The target is the co-chaperonin GroES 1.

Target sequence: MASTNFRPLHDRVVVRRVESEEKTKGGIIIPDTAKEKPQEGEIVAVGSGARDESGKVVPLDVKAGDRILFGKWSGTEVKINGEDLLIMKEADIMGVIG

Starting minibinder sequence: SNHHIRFNYPYMRRLVREKMAGDPLRQKYIDRLDAAENDPDVSDEQGIDLYADTMDAMAEAVAEAAAQ

Computed backbone of the complex, before any changes:
């Protein structure tokens, strides 16, 4: 099937920002005075994992649907099928919610 | 609130070491992150506060270095 679907490689994930107007992020309160506010996103796709030294693929510890926290240095903005998304390494996720 | 957030302290320390290289406050934030990682009673709110403080400190250090 020829598709415009994007699959992240290795240890990368694709993240959609959660809009700021959502009221509850598991009860999380972000300080109003913080200049570099943490951002919340939802993982929409995950890579198959990275190979270890023996050649075995080690799956990611996160999955599609997971809610995460990330910051300005966590990933790169991309546009996929008209949607603004982010690509980041699993290791660069700042926190996993719930 | 309950403990719903699994913070990535190794990544946060890596960022601090990188972004605050040469900044006199770098070790202060490394120590705060280490303390939080080893404290099972840190709430989600406390973790978010530490994250925000740490990000602000890194942003300030980067801006100050760029002004040199």
């Amino acid at each position: 099937m020829a598709s415009t679907n994007f699959r992240p490689l290795h240890d990368r994930v694709v993240v959609r920002r959660v809009e700021s107007e959502e009221k509850t992020k598991g009860g999380i309160i972000i300080p109003d005075t913080a200049k570099e506010k943490p951002q919340e996103g939802e993982i929409v796709a995950v890579g198959s994992g990275a190979r270890d030294e023996s050649g075995k693929v080690v799956p990611l510890d996160v999955k599609a649907g997971d809610r995460i926290l990330f910051g300005k240095w966590s990933g790169t903005e991309v546009k996929i099928n008209g949607e603004d998304l982010l690509i980041m390494k699993e290791a660069d996720i700042m926190g996993v919610i719930g | 609130s309950n403990h719903h957030i699994r913070f990535n302290y190794p990544y946060m320390r890596r960022l601090v070491r990188e972004k605050m290289a040469g900044d006199p406050l770098r070790q202060k934030y490394i120590d705060r992150l280490d303390a939080a990682e080893n404290d099972p009673d840190v709430s989600d709110e406390q973790g978010i506060d530490l994250y925000a403080d740490t990000m602000d400190a890194m942003a300030e250090a980067v801006a100050e270095a760029a002004a040199q």

Every structure and binding effect described here comes from computation, not from measurement.

## Design 1: positions 11 and 48

What happens when the binder takes Y11→T/I48→V, in its first and third helices? Predicted binding is reduced, and the starting design remains the current lead.

Binder Y11 hydrogen-bonds to the backbone of target W73 and lies against target A91, D92 and M94, while binder I48 meets target I28 and I30. The variant has no reliable modelled pose. Both replacements are smaller, so either could leave target surface uncovered.

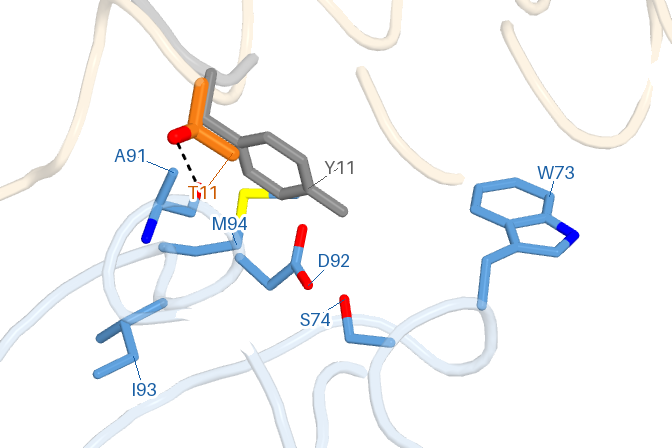
Y11→T near target W73, A91, D92 and M94, with the old side chain in gray, the new one in orange and target residues in blue. Throughout, dashed lines are the polar contacts of just the one model drawn; the description keeps to bonds found in a majority of the models.

## Design 2: positions 11, 59 and 62

How does the binder fare with Y11→K/A59→T/V62→Y? The combination is predicted to be strongly deleterious and is set aside.

No dependable placement emerges. Lysine trades the ring at position 11 for a flexible, charged chain, which may suit target A91 and M94 poorly. However, binder A59 touches target E36 and binder V62 grazes target W73, so added bulk at either could also matter.

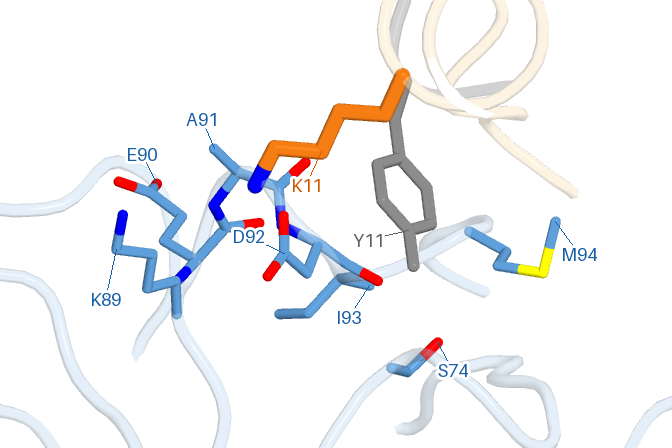
Y11→K, laid onto the earlier pose, near target E90, A91, D92 and M94.

## Design 3: positions 11, 58 and 59

What does Y11→F/M58→I/A59→D do? Predicted binding is improved, and all three mutations enter the current lead.

Binder F11 lacks tyrosine's hydroxyl and loses the hydrogen bond, but its ring rests against target W73, D92 and M94. Binder I58 touches target W73, as methionine did. Binder D59 forms a salt bridge with target K72, although it also sits near the like charge of target E36.

Elsewhere, binder I48 gains contact with target P38, binder Y51 loses its hydrogen bond to the target F70 backbone, and binder M55 leaves target W73. The ring contact and salt bridge are plausible gains, but neither is tested alone.

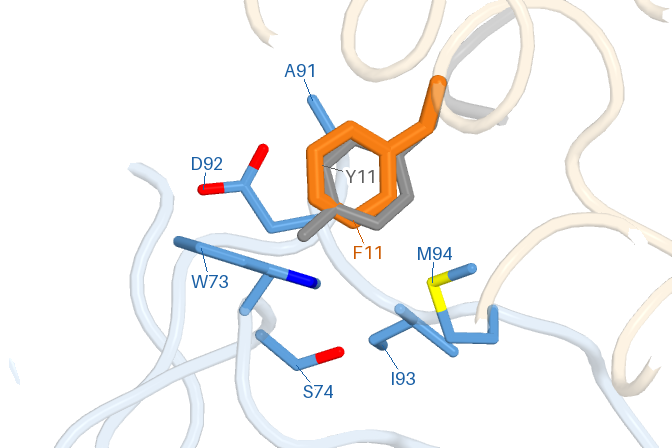
Y11→F beside target W73, D92 and M94.

## Design 4: positions 8, 14 and 53

What follows from the chemically similar swaps N8→D/R14→K/D53→N? Predicted binding is sharply reduced, so the lead stays.

The variant cannot be placed with confidence. Binder N8, in the loop after the strand, hydrogen-bonds to the backbone of target A91, I93 and M94, and aspartate lacks its side-chain hydrogen-bond donor. Binder R14 and D53 form salt bridges with target D92 and K35, respectively. Lysine shortens the reach of the first, and asparagine removes the charge needed for the second. Any of these could contribute.

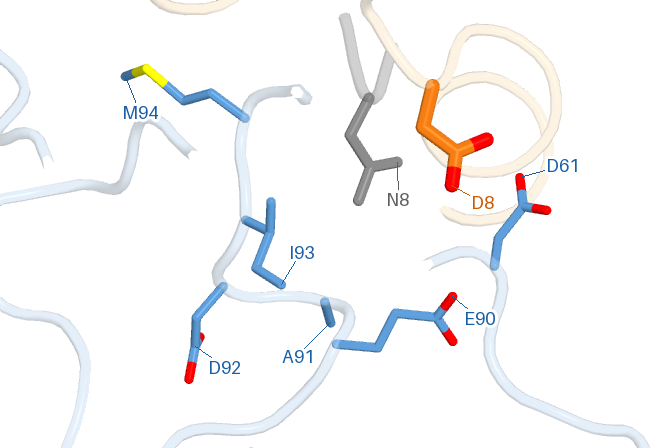
N8→D near target A91, D92, I93 and M94.

## Design 5: position 56

What is the effect of D56→N, in the binder's third helix? It is predicted to be neutral and is not carried forward.

Binder D56 hydrogen-bonds to the backbone of target E36 while sitting close to that residue's negative charge. Asparagine keeps the bond and removes the like-charge pairing, which suggests that this repulsion alone costs little.

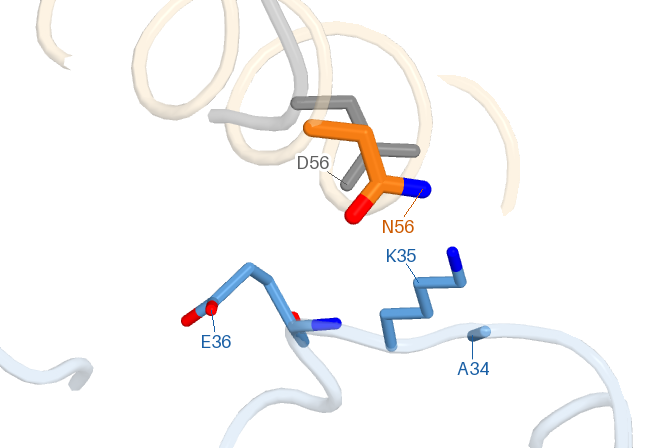
D56→N beside target A34, K35 and E36.

## Design 6: positions 7 and 48

How does F7→I/I48→W, in the binder's strand and third helix, compare with the lead? Predicted binding is greatly reduced, and neither mutation is kept.

Binder F7 only brushes target L69, M94 and G95, and binder I48 rests on target P38. With no trustworthy pose for the variant, the cause is open: tryptophan may be too bulky, or the binder may need its ring at position 7.

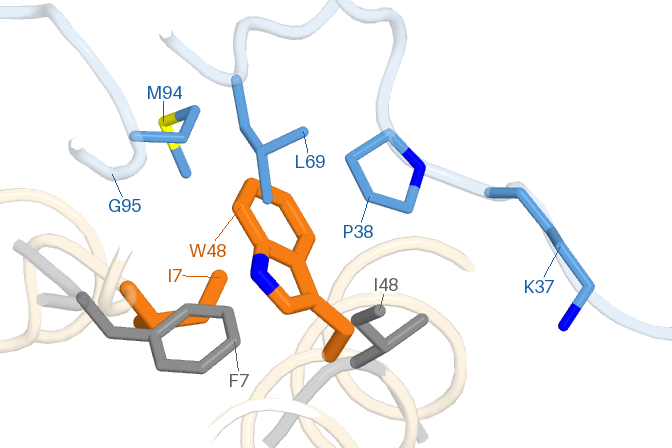
I48→W and F7→I, laid onto the earlier pose, near target P38, L69, M94 and G95.

## Design 7: positions 7 and 49

And when the pair is F7→I/D49→S? This is predicted to be highly deleterious, leaving the lead in place.

Again the complex is uncertain. Binder D49 makes only glancing contact with target K35 and K37, though serine gives up any attraction to those lysines. F7→I is shared with the previous design, which raises suspicion of it without isolating it.

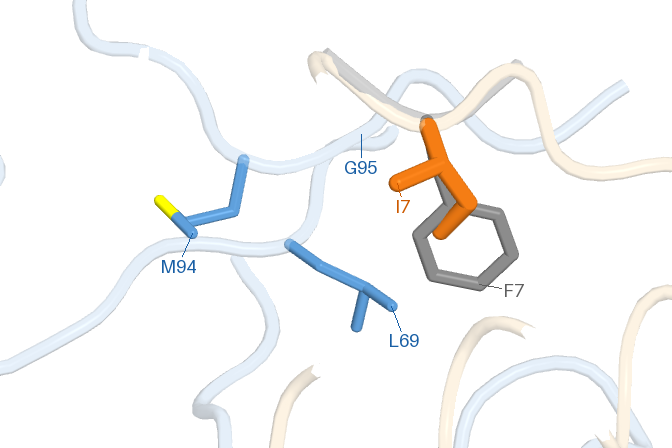
F7→I near target L69, M94 and G95.

## Design 8: position 52

What comes of A52→T, in the binder's third helix? Predicted binding is markedly reduced, so alanine stays.

Binder A52 lies against target K35, and the variant has no convincing pose. Threonine is larger, branched near the backbone and less favorable in helices, so it may disturb the close approach of this helix to the target loop.

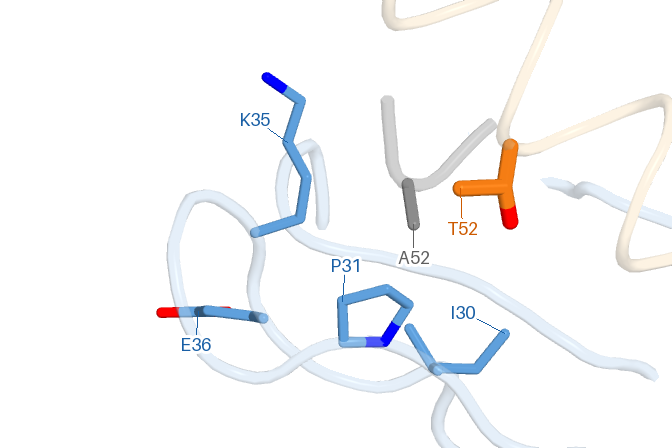
A52→T near target I30, P31, K35 and E36.

## Design 9: positions 48 and 59

What do two aromatic side chains, I48→F/D59→W, bring? They are predicted to be strongly deleterious together and are dropped.

Binder F48 extends its reach from target P38 to I28, I30, P31 and L69 as well. Binder W59, however, finds no lasting contact, so the salt bridge to target K72 disappears. Binder F11 also leaves target W73. These losses may outweigh the wider hydrophobic contact, or the ring at 48 may itself unsettle the fit.

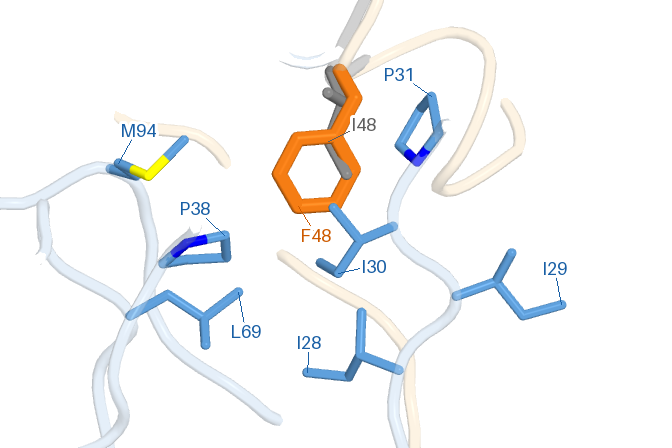
I48→F, with the old binder laid onto the new pose, among target I28, I30, P31, P38 and L69.

## Design 10: positions 8 and 12

How does the interface respond to N8→V/M12→E, at the approach to the binder's first helix and within it? Predicted binding is much reduced, and the lead stands.

Both original side chains touch target M94, and the variant yields no clear pose. Valine cannot reproduce asparagine's side-chain hydrogen bonds to the target backbone, and glutamate would put a charge against a nonpolar methionine. Either could explain the result.

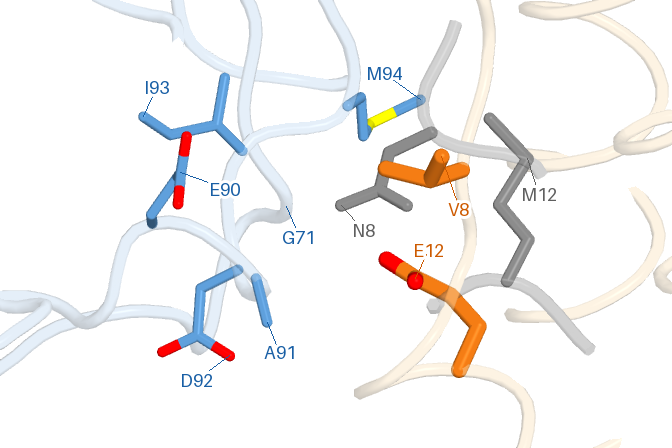
N8→V and M12→E near target A91, I93 and M94.

## Design 11: positions 8, 11 and 59

What about N8→H/F11→S/D59→E? The set is predicted to be severely deleterious and is discarded.

The model cannot settle on a placement. Histidine can donate hydrogen bonds, but may be the wrong shape for the backbone of target A91 and I93. Serine removes the ring that covers target W73 and M94. Glutamate keeps the negative charge near target K72 and E36, but on a longer chain. Their separate effects are unknown.

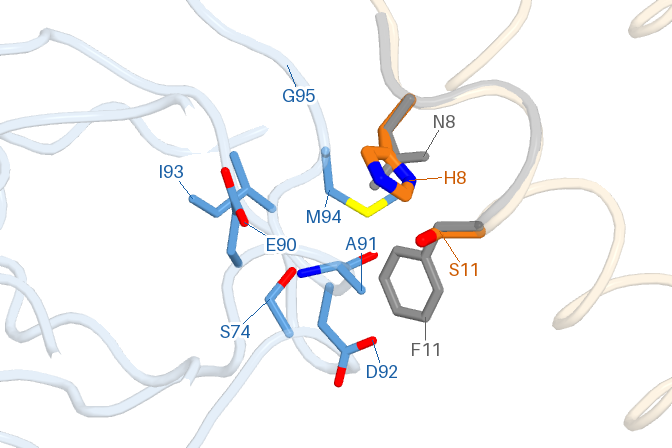
N8→H and F11→S, laid onto the earlier pose, near target A91, D92, I93 and M94.

## Design 12: positions 52 and 55

Where does A52→T/M55→N, one helical turn apart, leave the binder? Predicted binding is reduced, and the lead is retained.

Binder T52 touches target A34 where alanine touched K35. Binder M55 lay against target E36, whereas the shorter N55 only skims E36 and W73. Binder V62 gains contact with target W73. The predicted loss is smaller than for A52→T alone, perhaps because a shorter neighbor leaves room to accommodate threonine.

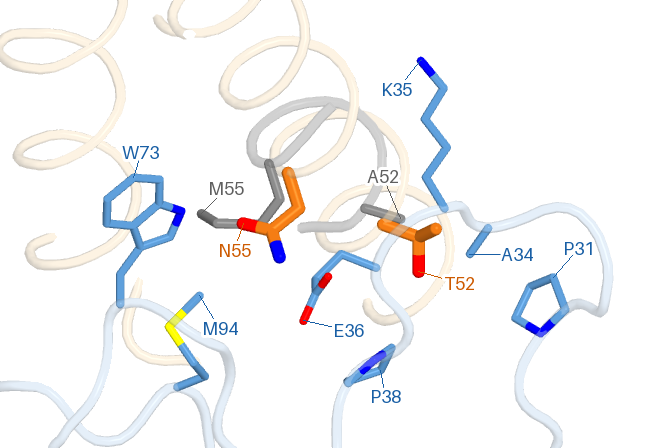
A52→T and M55→N near target A34, K35, E36 and W73.

## Design 13: positions 10 and 56

What results from two alanines, P10→A/D56→A? The pair is predicted to be beneficial, and both join the current lead.

Binder position 10, in the first helix, has no persistent target contact before or after. At 56, alanine gives up both the hydrogen bond to target E36 and the like-charge pairing, with no steady contact in their place. Since D56→N was neutral, charge relief alone is an unlikely explanation. Alanine may favor the binder's helices, but the contacts do not show which mutation helps.

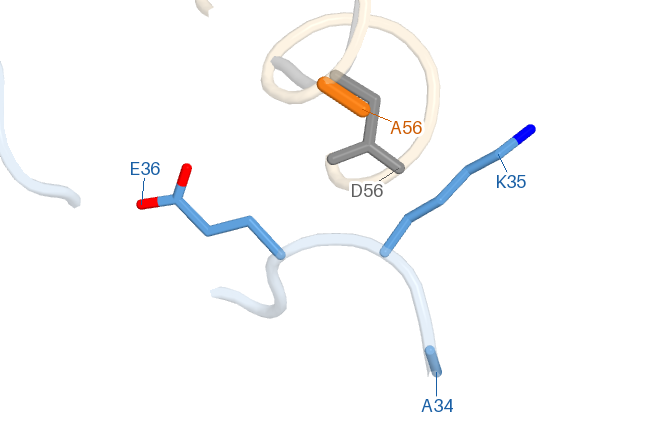
D56→A beside target A34, K35 and E36.

## Design 14: position 51

What does removing a hydroxyl with Y51→F do in the binder's third helix? Predicted binding is improved, and this design becomes the current lead.

Binder Y51 touches target K37, P38 and M94, while F51 retains only M94. Binder D59 gains contact with target W73, and binder F11 loses one with target S74. The tyrosine had already lost its hydrogen bond to target F70 in design 3, so phenylalanine may spare the cost of burying an unpaired polar group.

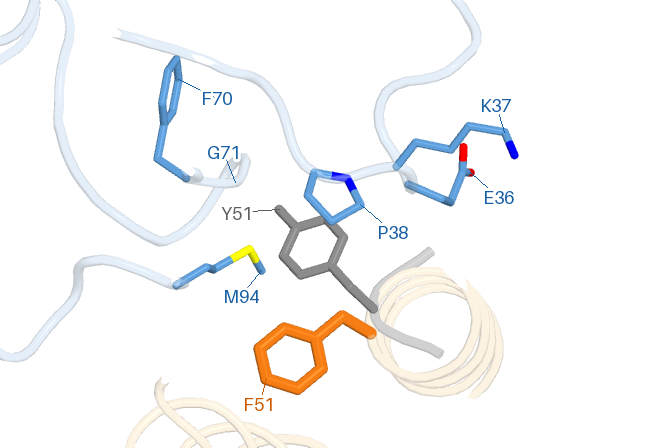
Y51→F near target K37, P38, F70 and M94.

## Design 15: position 6

How does R6→I play out in the binder's strand? It is predicted to be deleterious, so arginine remains.

Both residues make a backbone-to-backbone hydrogen bond with target V96, but only arginine also lies against it. Binder D59 loses its contact with target W73 too. Isoleucine generally suits strands, yet here arginine's long chain seems to cover the neighboring valine better.

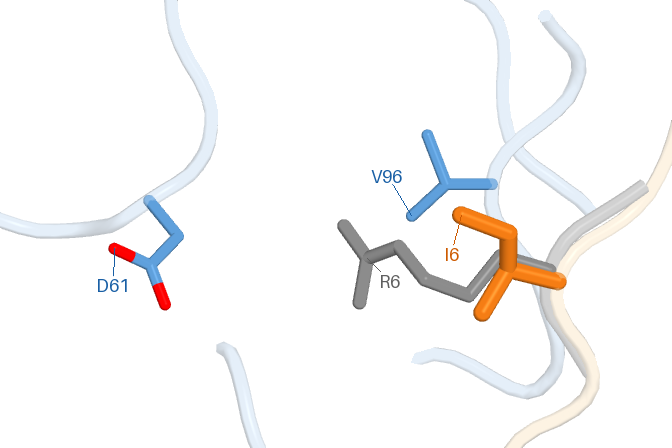
R6→I near target D61 and V96.

## Design 16: positions 55 and 59

What happens with M55→W/D59→Y on the binder's third helix? Predicted binding is sharply reduced, and neither is adopted.

In the lead, binder M55 fits among target E36, K37, P38, W73 and M94. Tryptophan loses K37 and P38 and adds G71. Binder Y59 touches target E36 and W73 but cannot form the salt bridge to K72.

The binder shifts, making new contacts with target G26, E90 and M94. Binder N8 loses its hydrogen bond to target A91 and its side-chain contact with M94, and binder F11 leaves target W73. The larger rings may push the binder out of position.

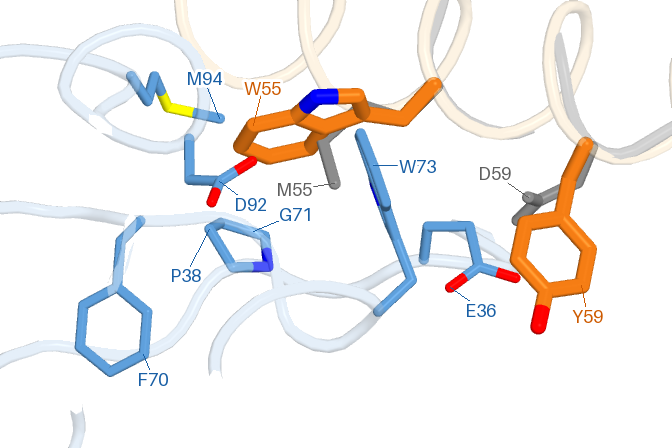
M55→W and D59→Y, with the old binder laid onto the new pose, near target E36, G71, W73 and M94.

## Design 17: positions 15 and 19

How do two arginines in the binder's first helix, L15→R/K19→R, perform? They are predicted to be strongly deleterious, and the lead holds.

Binder L15 and K19 both rest against target W73. In the variant, binder R15 instead touches target A91 and hydrogen-bonds to its backbone, while binder R19 has no stable partner. The pose moves: binder F11 trades target W73 for E90 and A91, binder E45 reaches target P31, and binder N8 loses the same contacts as in design 16. The new interactions apparently do not repay uncovering the tryptophan and loosening N8.

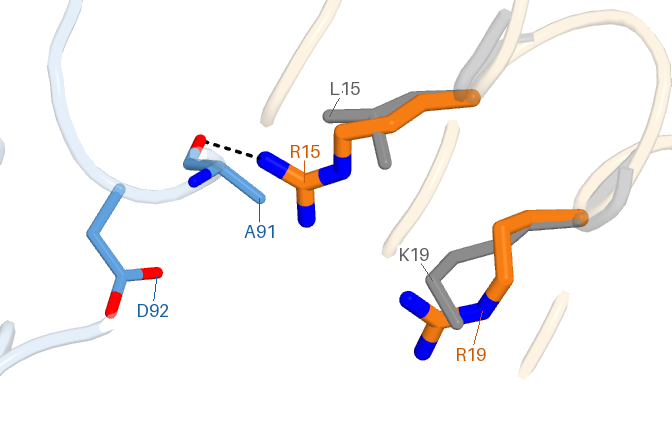
L15→R and K19→R, with the old binder laid onto the new pose, near target A91 and D92.

## Design 18: position 5

What is the effect of I5→K in the binder's strand? Predicted binding is greatly reduced, so isoleucine is kept.

Binder I5 sits against target L69 and G95, and the variant has no credible pose. A charged, flexible lysine is probably a poor match for this nonpolar patch and may weaken the pairing of the strands.

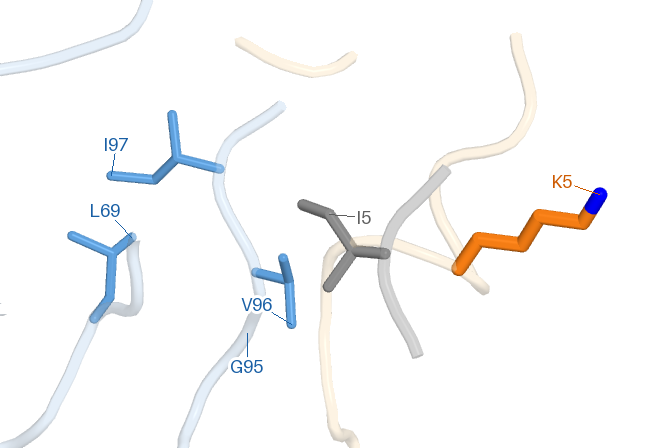
I5→K near target L69, G95 and V96.

## Design 19: position 7

How does F7→V, in the same strand, compare? It is predicted to be highly deleterious, and phenylalanine stays.

The variant cannot be positioned reliably, echoing both designs containing F7→I. The light contacts of binder F7 with target L69, M94 and G95 do not explain so large an effect. Its ring may instead support the binder's own fold or hold the strand in place.

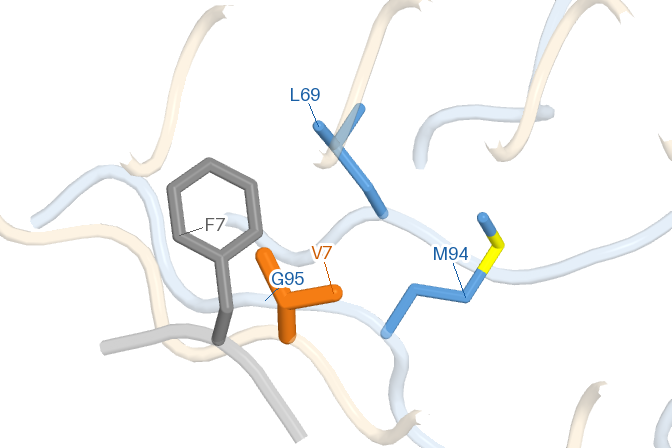
F7→V near target L69, M94 and G95.

## What the predictions favor

The best design overall is design 14, carrying P10→A/Y11→F/Y51→F/D56→A/M58→I/A59→D. Its predicted binding is greatly improved over the start, and its interface is modelled with confidence.

Final sequence: SNHHIRFNYAFMRRLVREKMAGDPLRQKYIDRLDAAENDPDVSDEQGIDLFADTMAAIDEAVAEAAAQ

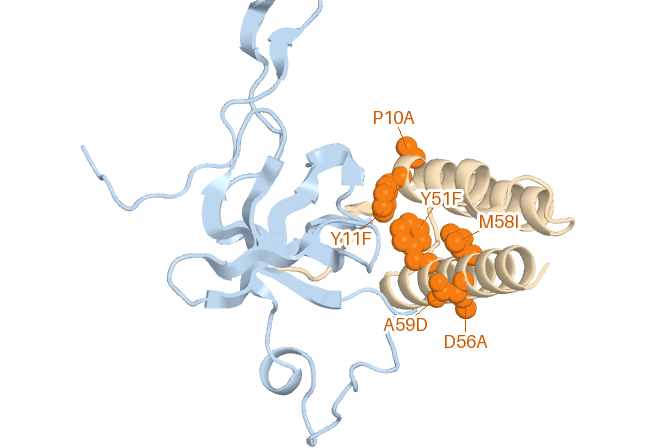
The whole final complex, with the target in pale blue, the binder in pale orange and side chains that differ from the start as orange spheres.

The predictions favor a binder that pairs with the target's terminal strand, through backbone hydrogen bonds from binder H4, R6 and N8 to target G98, V96 and M94. This stretch prefers hydrophobic I5, long-chained R6 and aromatic F7. Asparagine at 8 also bonds to the backbone of target A91 and I93, although its replacements were only tried alongside other mutations.

The helices supply mostly nonpolar cover for two target residues. Binder F11, M12, F51 and M55 surround target M94, while binder F11, L15, K19, M55 and I58 line target W73. The favored choices include phenylalanine at 11 and 51, flexible methionine at 55, isoleucine at 48 beside target P38, and alanine at 52 and 56 against the target loop containing E36 and K37. Salt bridges from binder R14 to target D92 and binder D59 to target K72 complete the interface.

The predictions argue against a charge at binder position 5, smaller branched residues at 7 and threonine at 52. With less certainty, because the mutations came in groups, they also discourage losing the ring at 11, placing charges at 12 or 15, and adding large aromatics at 48, 55 or 59.